Client: The target is an mRNA interferase from an unclassified Brachybacterium: MIRGSVWWIDFGDPFGSEPGYRRPGVVVSSDRFNASRISTLHIVPLTTSLGWSAAPGNVEIARGTAELPRDCVANVSQTHVVDRRRLDQRIGDLPMEIMSRIDAGLRLVFDL

The starting minibinder is: SEEIERLRAERDELRRQLRERARRGPLTPAERAAVRERIDRMQPRAWAAPGDDGDGEELMEELYDLLRSIQ

Predicted complex (target, then binder):
Amino acid sequence: MIRGSVWWIDFGDPFGSEPGYRRPGVVVSSDRFNASRISTLHIVPLTTSLGWSAAPGNVEIARGTAELPRDCVANVSQTHVVDRRRLDQRIGDLPMEIMSRIDAGLRLVFDL
Amino acid sequence: SEEIERLRAERDELRRQLRERARRGPLTPAERAAVRERIDRMQPRAWAAPGDDGDGEELMEELYDLLRSIQ
């Protein structure tokens, strides 16, 4: 799994407002971390609910980017750990420009 | 869009089928898994379907919630 790759992910049944069910997500854990023996990855889920673009740190992604068929939002407030086995099918890779905006959003949310 | 309306029709038919089946007792694990896989196959179509923002996502959440609520 490469940082910036987009996958269909089975988040399972949601607890409360956590991301749930099958939806796309972006791998945001580092390539060094992802190449390790650790069983988990860190994911930012995507949503087609574009009102989420107003939330702090969130990033709009235009239709066609990474082979995504619709405008969507990377929702950094829902950054989530998942087991590697929850990643099903690869969709594409986000360009560096979009990943830089996601990086800025992650820094905002985590105060880094 | 026409794709969203087709998906809504599929949702309505699946809801009907699940409610009818549930009258005969709880779903077996195999039946639940088969329905879950059927719903999963709808997800890429719903994600891609043209329409108001979030329509397909909302429809799919309704289907997953329905399955979760059925015994």

Consultant: All structures and binding changes here are computed predictions, not lab measurements.

Client: Does the W47V+D53I mutant retain, exceed or fall short of the starting design's binding?

Consultant: It is predicted to fall far short. The binder's W47, on helix 2, lies against the target's W8, P24, L46, T47, T48, P69 and C72, while its loop residue D53 hydrogen-bonds to the backbone of target L50. The mutant has no reliable placement. Valine probably cannot fill the space of the tryptophan ring, but either substitution could be responsible.

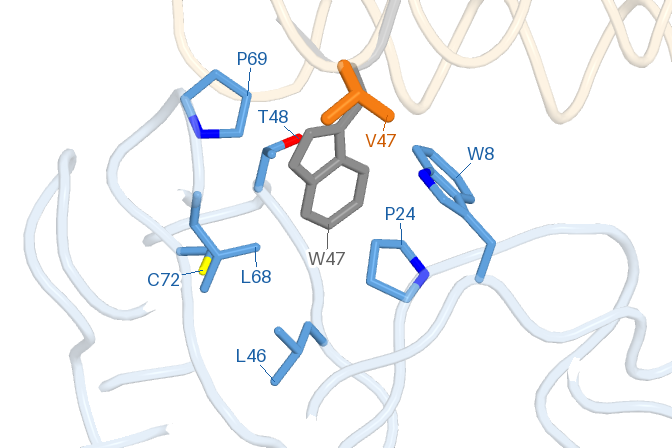
W47V overlaid on the earlier pose near target W8, P24, L46 and P69, with the old side chain gray, the new one orange and target residues blue. Only one of the repeated predictions is pictured each time, with dashes for its possible hydrogen bonds; the text counts only contacts that most of the models share.

Client: Is A49S a neutral change as far as binding goes?

Consultant: No, it is predicted to be detrimental. Alanine and serine at this binder loop position both hydrogen-bond to target R70 through their backbone, so the contacts don't explain the decline.

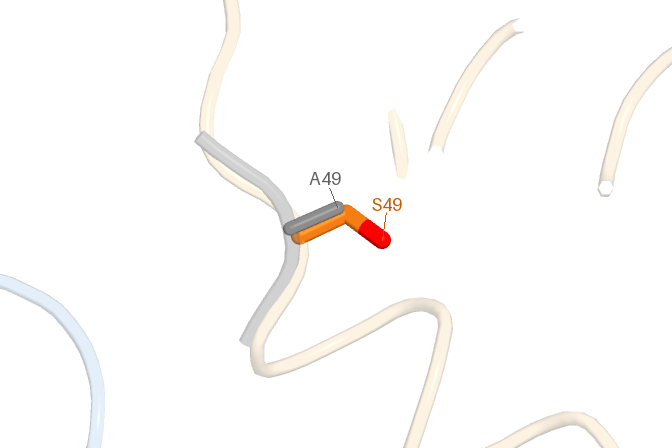
A49S, with no target residue near enough to be drawn.

Client: Would D40E+A49D help or hurt the interaction?

Consultant: It is expected to hurt badly. The binder's D40, on helix 2, rests against target R22, and its A49 backbone bonds to target R70. Acids near arginines sound favorable, yet no dependable pose emerges. The loop may prefer alanine to polar residues, as A49S also suggests, though the longer acid at 40 could contribute.

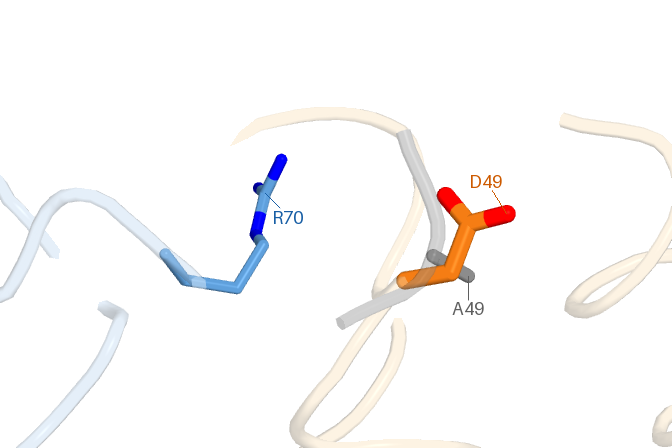
A49D beside target R70.

Client: Is binding lost with D53F?

Consultant: Yes, predicted binding declines sharply, and the binder's placement becomes uncertain. Its D53 touches target L50 and hydrogen-bonds to that residue's backbone. Phenylalanine cannot make this bond, so a small polar side chain seems to suit the spot better than a hydrophobic ring.

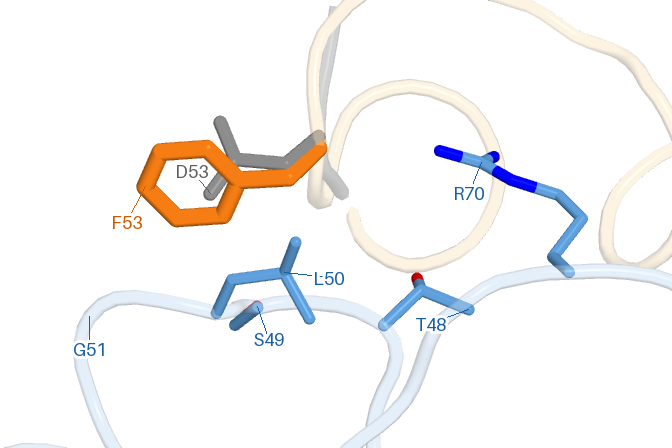
D53F near target T48, S49, L50, G51 and R70.

Client: How does P44V compare with the current lead, which is still the starting design?

Consultant: Its computed binding falls short. On helix 2, valine touches target W8 just as proline does. Nearby, binder D40 gains a salt bridge to target R22, but binder Q43 loses its contact with target W8 and its bond to the R22 backbone. The branched side chain may unsettle its neighbors.

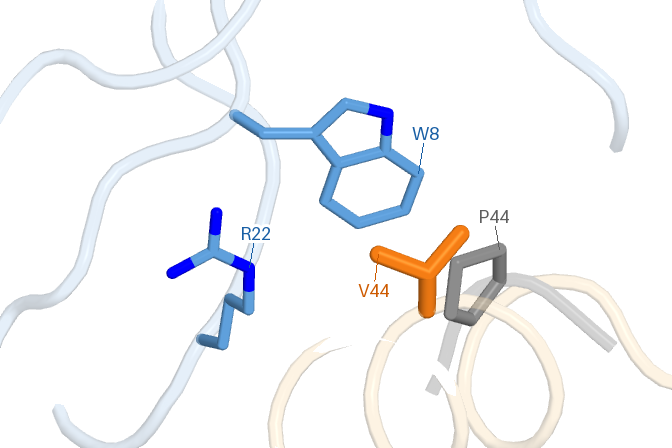
P44V beside target W8 and R22.

Client: Is D52F neutral for binding?

Consultant: No, it is predicted to be very detrimental, leaving no trustworthy pose. The binder's D52 has no steady target contact, so lost contacts can't account for this. Aspartate may help shape the loop in a way phenylalanine cannot.

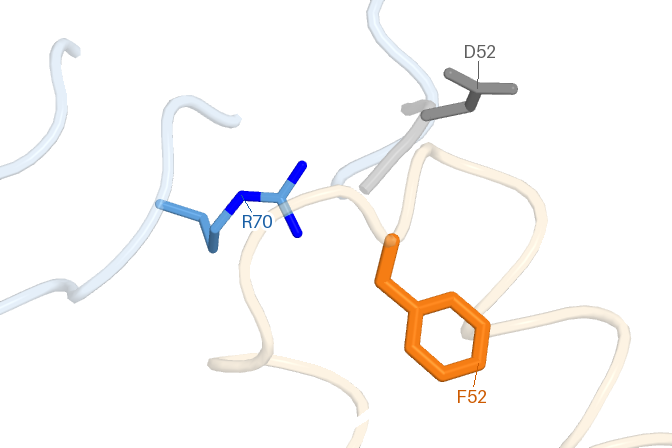
D52F overlaid on the earlier pose, near target R70.

Client: Would G51E+R68H help or hurt?

Consultant: It would hurt greatly, by prediction. The binder's G51 backbone bonds to target R70. Its R68, on helix 3, forms a salt bridge with target D13 and bonds to the backbone of target P14. The mutant cannot be placed with confidence. Histidine lacks arginine's reach and dependable charge, and glutamate restricts a loop more than glycine, so either may matter.

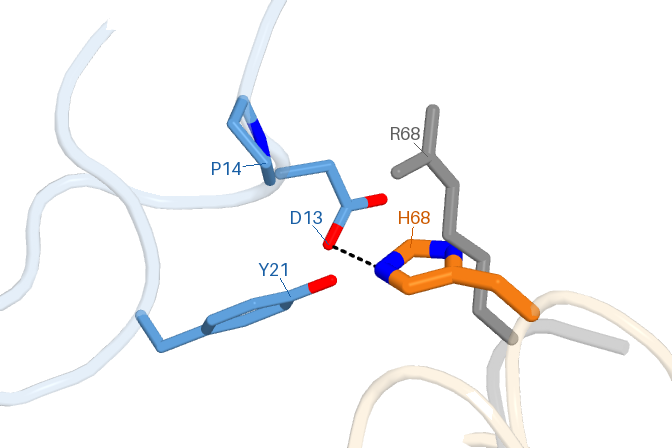
R68H near target D13, P14 and Y21.

Client: Does Q43E cost any binding?

Consultant: Yes, modelled binding declines, and the pose is uncertain. The binder's Q43 lies against target W8 and R22 and hydrogen-bonds to the R22 backbone. Glutamate has a similar shape but cannot donate a hydrogen bond, which may be what this position requires.

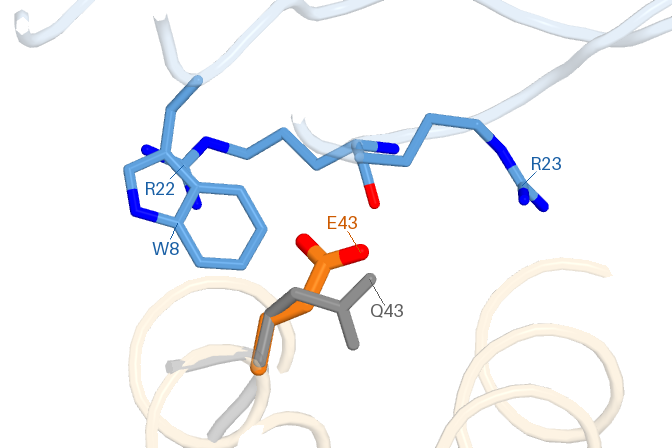
Q43E near target W8, R22 and R23.

Client: Does E57S+E61D match the current lead?

Consultant: No, it falls short in the prediction. Both glutamates, on the binder's helix 3, form salt bridges with target R23, and E57 also hydrogen-bonds to target T47 and T48. Aspartate at 61 keeps its bridge, whereas serine at 57 only grazes R23. Binder Q43 also stops resting on target R22. Lost reach at 57 is the likelier cause, though it isn't isolated.

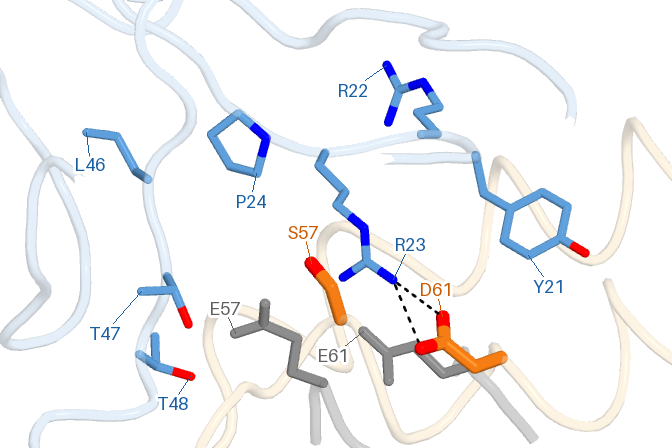
E57S+E61D near target Y21, R23, T47 and T48.

Client: Is W47Y+Y64I a neutral change?

Consultant: No, it is computed to be strongly detrimental, with no settled pose. Tyrosine offers a smaller ring to the patch around target W8 and P24, and isoleucine removes the helix 3 aromatic that leans on target Y21. Either could loosen the fit.

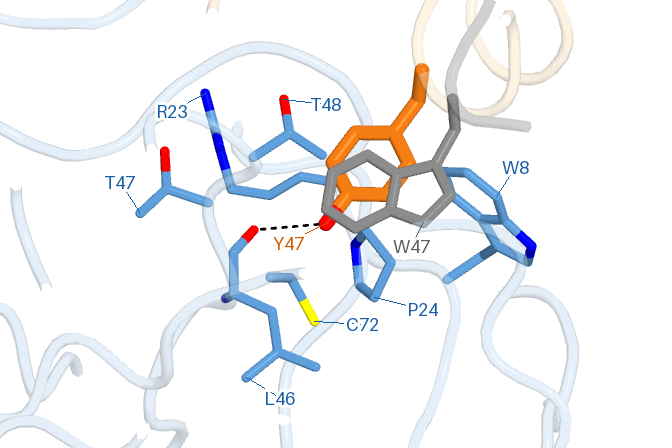
W47Y among target W8, R23, P24, L46, T47, T48 and C72.

Client: Does R36A+A48I help or hurt the interaction?

Consultant: It is predicted to hurt severely, and no convincing pose remains. On helix 2, alanine cannot replace the salt bridge from binder R36 to target D10, and isoleucine adds bulk where binder A48 meets target P69. The two effects can't be separated.

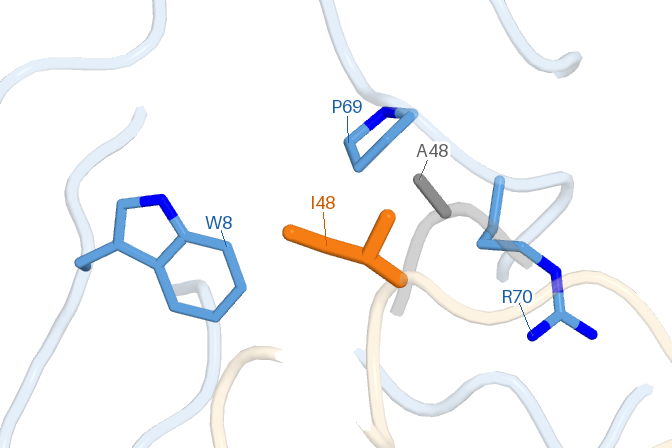
A48I near target W8, P69 and R70.

Client: Is binding lost with P44E?

Consultant: No, the prediction is a large gain. Glutamate keeps proline's contact with target W8 and adds packing and a salt bridge with target R22. Binder D40 also bridges to R22, although it now sits near the target's acidic D10 and D88. Charge pairing seems to outweigh that repulsion and some lost packing, including binder D53 against target L50. This mutant becomes the current lead.

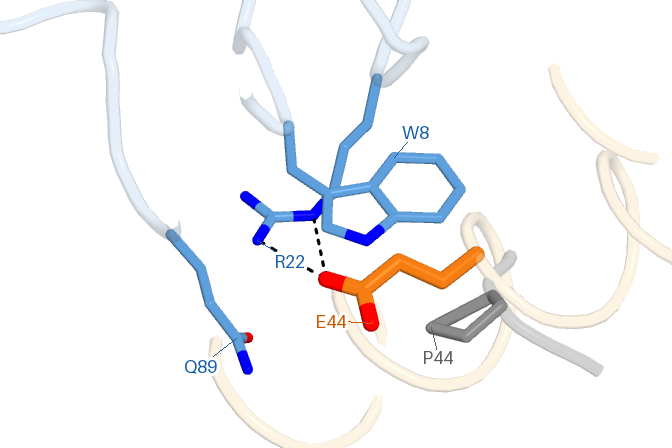
P44E beside target W8, R22 and Q89.

Client: Does E44H retain the binding of that new lead?

Consultant: No, it is predicted to fall far below it. Histidine still touches target W8 and R22, but a hydrogen bond to R22 replaces the salt bridge. Since proline and valine also reach W8, negative charge is probably what sets glutamate apart.

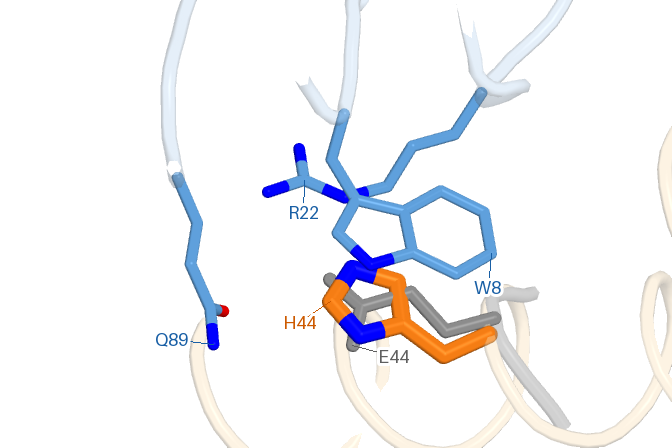
E44H beside target W8, R22 and Q89.

Client: Is W47Y neutral when it is the only change to the current lead?

Consultant: No, it is highly detrimental to modelled binding. Tyrosine keeps contact with target W8, R23, P24, T48 and P69 and adds a hydrogen bond to the L46 backbone, but it no longer packs against L46 or C72. The polar bond apparently cannot make up for tryptophan's broader surface.

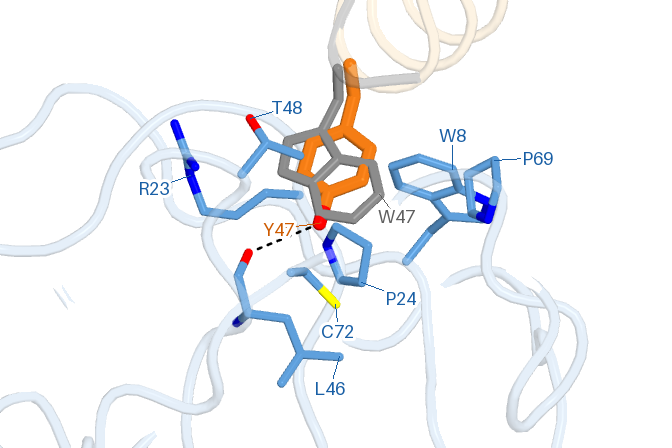
W47Y among target W8, R23, P24, L46, T48, P69 and C72.

Client: Would D40Q help or hurt?

Consultant: Neither, really, as predicted binding is about the same. Glutamine stays against target R22 without the salt bridge, avoids the like charges of target D10 and D88, and hydrogen-bonds to D10. Binder R68 also loses its bridge to target D13. Gains and losses may cancel, and the current lead keeps D40.

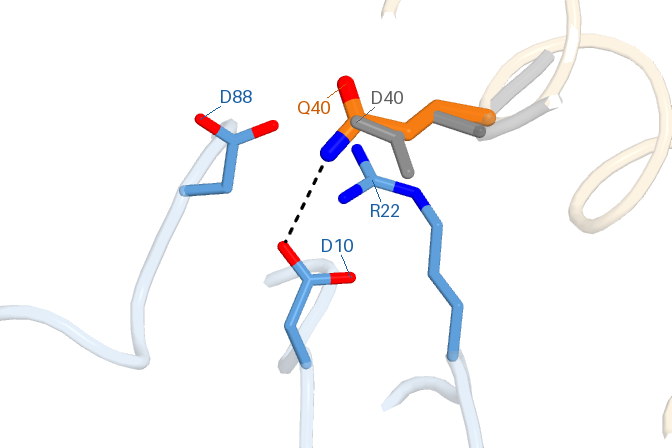
D40Q near target D10, R22 and D88.

Client: Does binding drop with A48L?

Consultant: Yes, it is expected to decline. Leucine keeps alanine's contact with target P69 and also reaches target W8, but binder W47 trades target P69 for T47. A larger neighbor may nudge the tryptophan from its preferred seat.

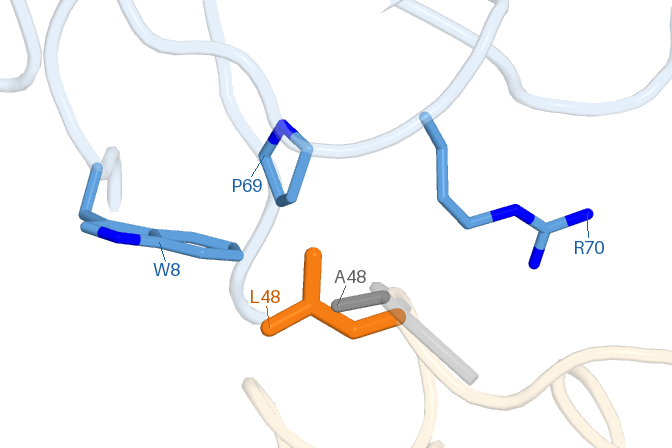
A48L near target W8, P69 and R70.

Client: Does W47M+Y64R retain, exceed or fall short of the current lead's binding?

Consultant: It falls far short in the prediction, without a credible pose. Flexible methionine replaces the binder's broad, flat W47. Arginine replaces its Y64, which in this lead touches target G12, D13 and Y21 and bonds to the D13 backbone. Given W47Y, losing tryptophan could be enough, but the share due to Y64R is unknown.

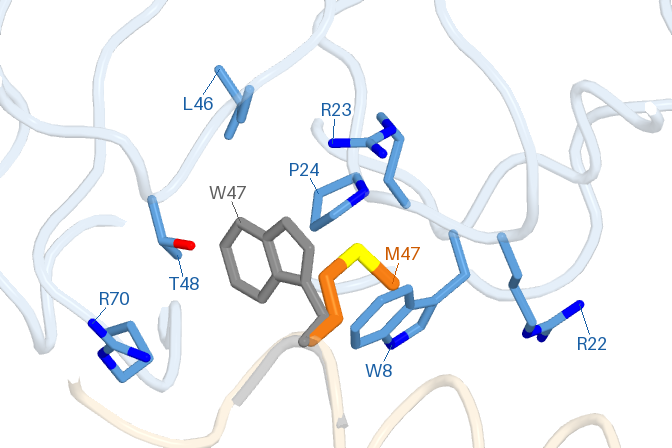
W47M overlaid on the earlier pose, near target W8, R23, P24, L46 and T48.

Client: Is D40Y neutral as far as binding goes?

Consultant: No, it is predicted to be detrimental. Like glutamine, tyrosine gives up the salt bridge with target R22, stays against it and hydrogen-bonds to target D10. It also presses on D10. Since glutamine is tolerated, the ring's bulk may be the trouble in this charged patch.

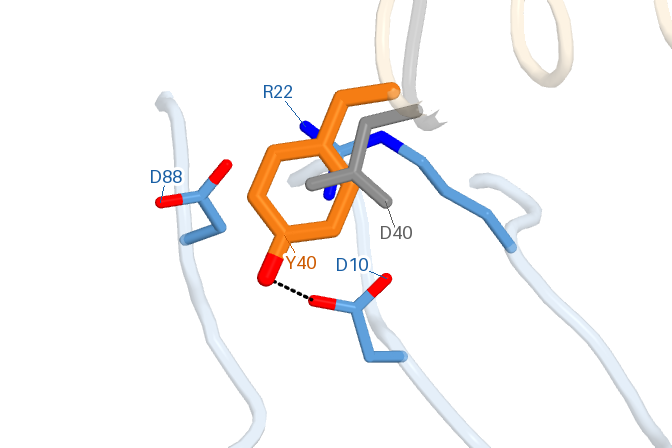
D40Y near target D10, R22 and D88.

Client: Would A46E+G51N help or hurt the interaction?

Consultant: It is predicted to help, and it becomes the current lead. The binder's A46, on helix 2, has no steady target contact, whereas glutamate there makes a salt bridge and a backbone hydrogen bond with target R70. In the loop, asparagine exchanges glycine's bond to R70 for packing on target D71 and hydrogen bonds to its side chain and backbone. The pose shifts, with binder E57 gaining a bond to target T47 and binder D40 losing its charge interactions. Neither substitution can be credited alone.

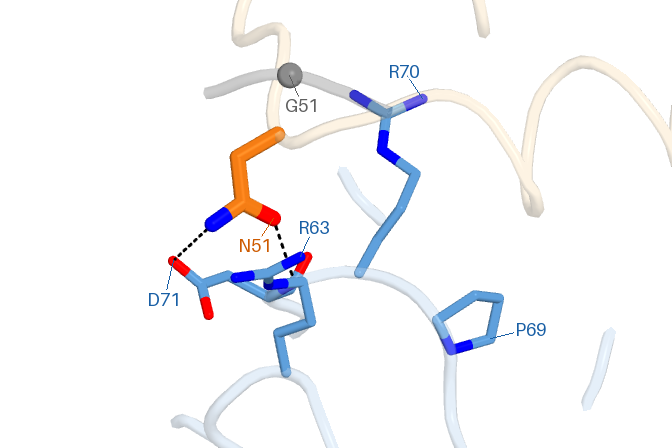
G51N near target R63, P69, R70 and D71, with the old binder overlaid on the new pose.

Client: Which design is best overall?

Consultant: The one carrying P44E+A46E+G51N, with a confidently modelled interface and far better predicted binding than the start: SEEIERLRAERDELRRQLRERARRGPLTPAERAAVRERIDRMQEREWAAPNDDGDGEELMEELYDLLRSIQ

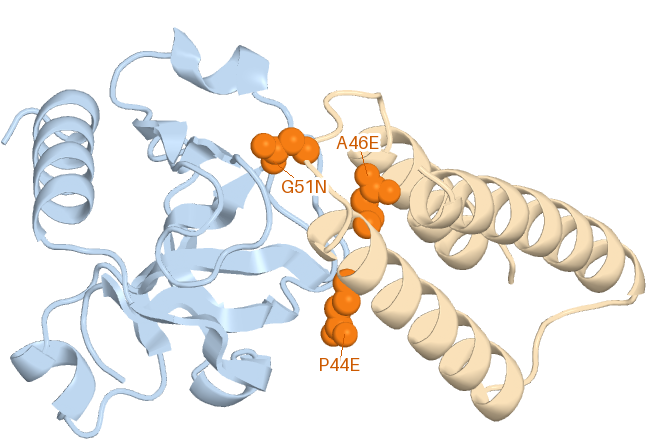
The final complex, with the target pale blue, the binder pale orange and side chains that differ from the start as orange spheres.

Client: What does this target want from a binder?

Consultant: The predictions favor tryptophan at binder position 47, covering the patch around target W8, P24, L46 and C72, with a small alanine beside it at 48. They also favor glutamates facing the target's arginines. The clearest case is 44 with R22, while 46 with R70 and 57 with R23 rest on paired substitutions.

Among polar contacts, they favor glutamine at 43 for the target's R22 backbone and, alongside binder E46, asparagine at 51 for target D71. The best design also keeps R36 against target D10, R68 against target D13, and Y64 and D65 against target Y21, though none is tested alone. Binder position 40 accepts aspartate or glutamine.

On the binder, the predictions argue against a smaller residue at 47, valine or histidine at 44, an acid at 43, bulky side chains at 40 or 48, serine at 49, and phenylalanine in place of the loop aspartates at 52 and 53.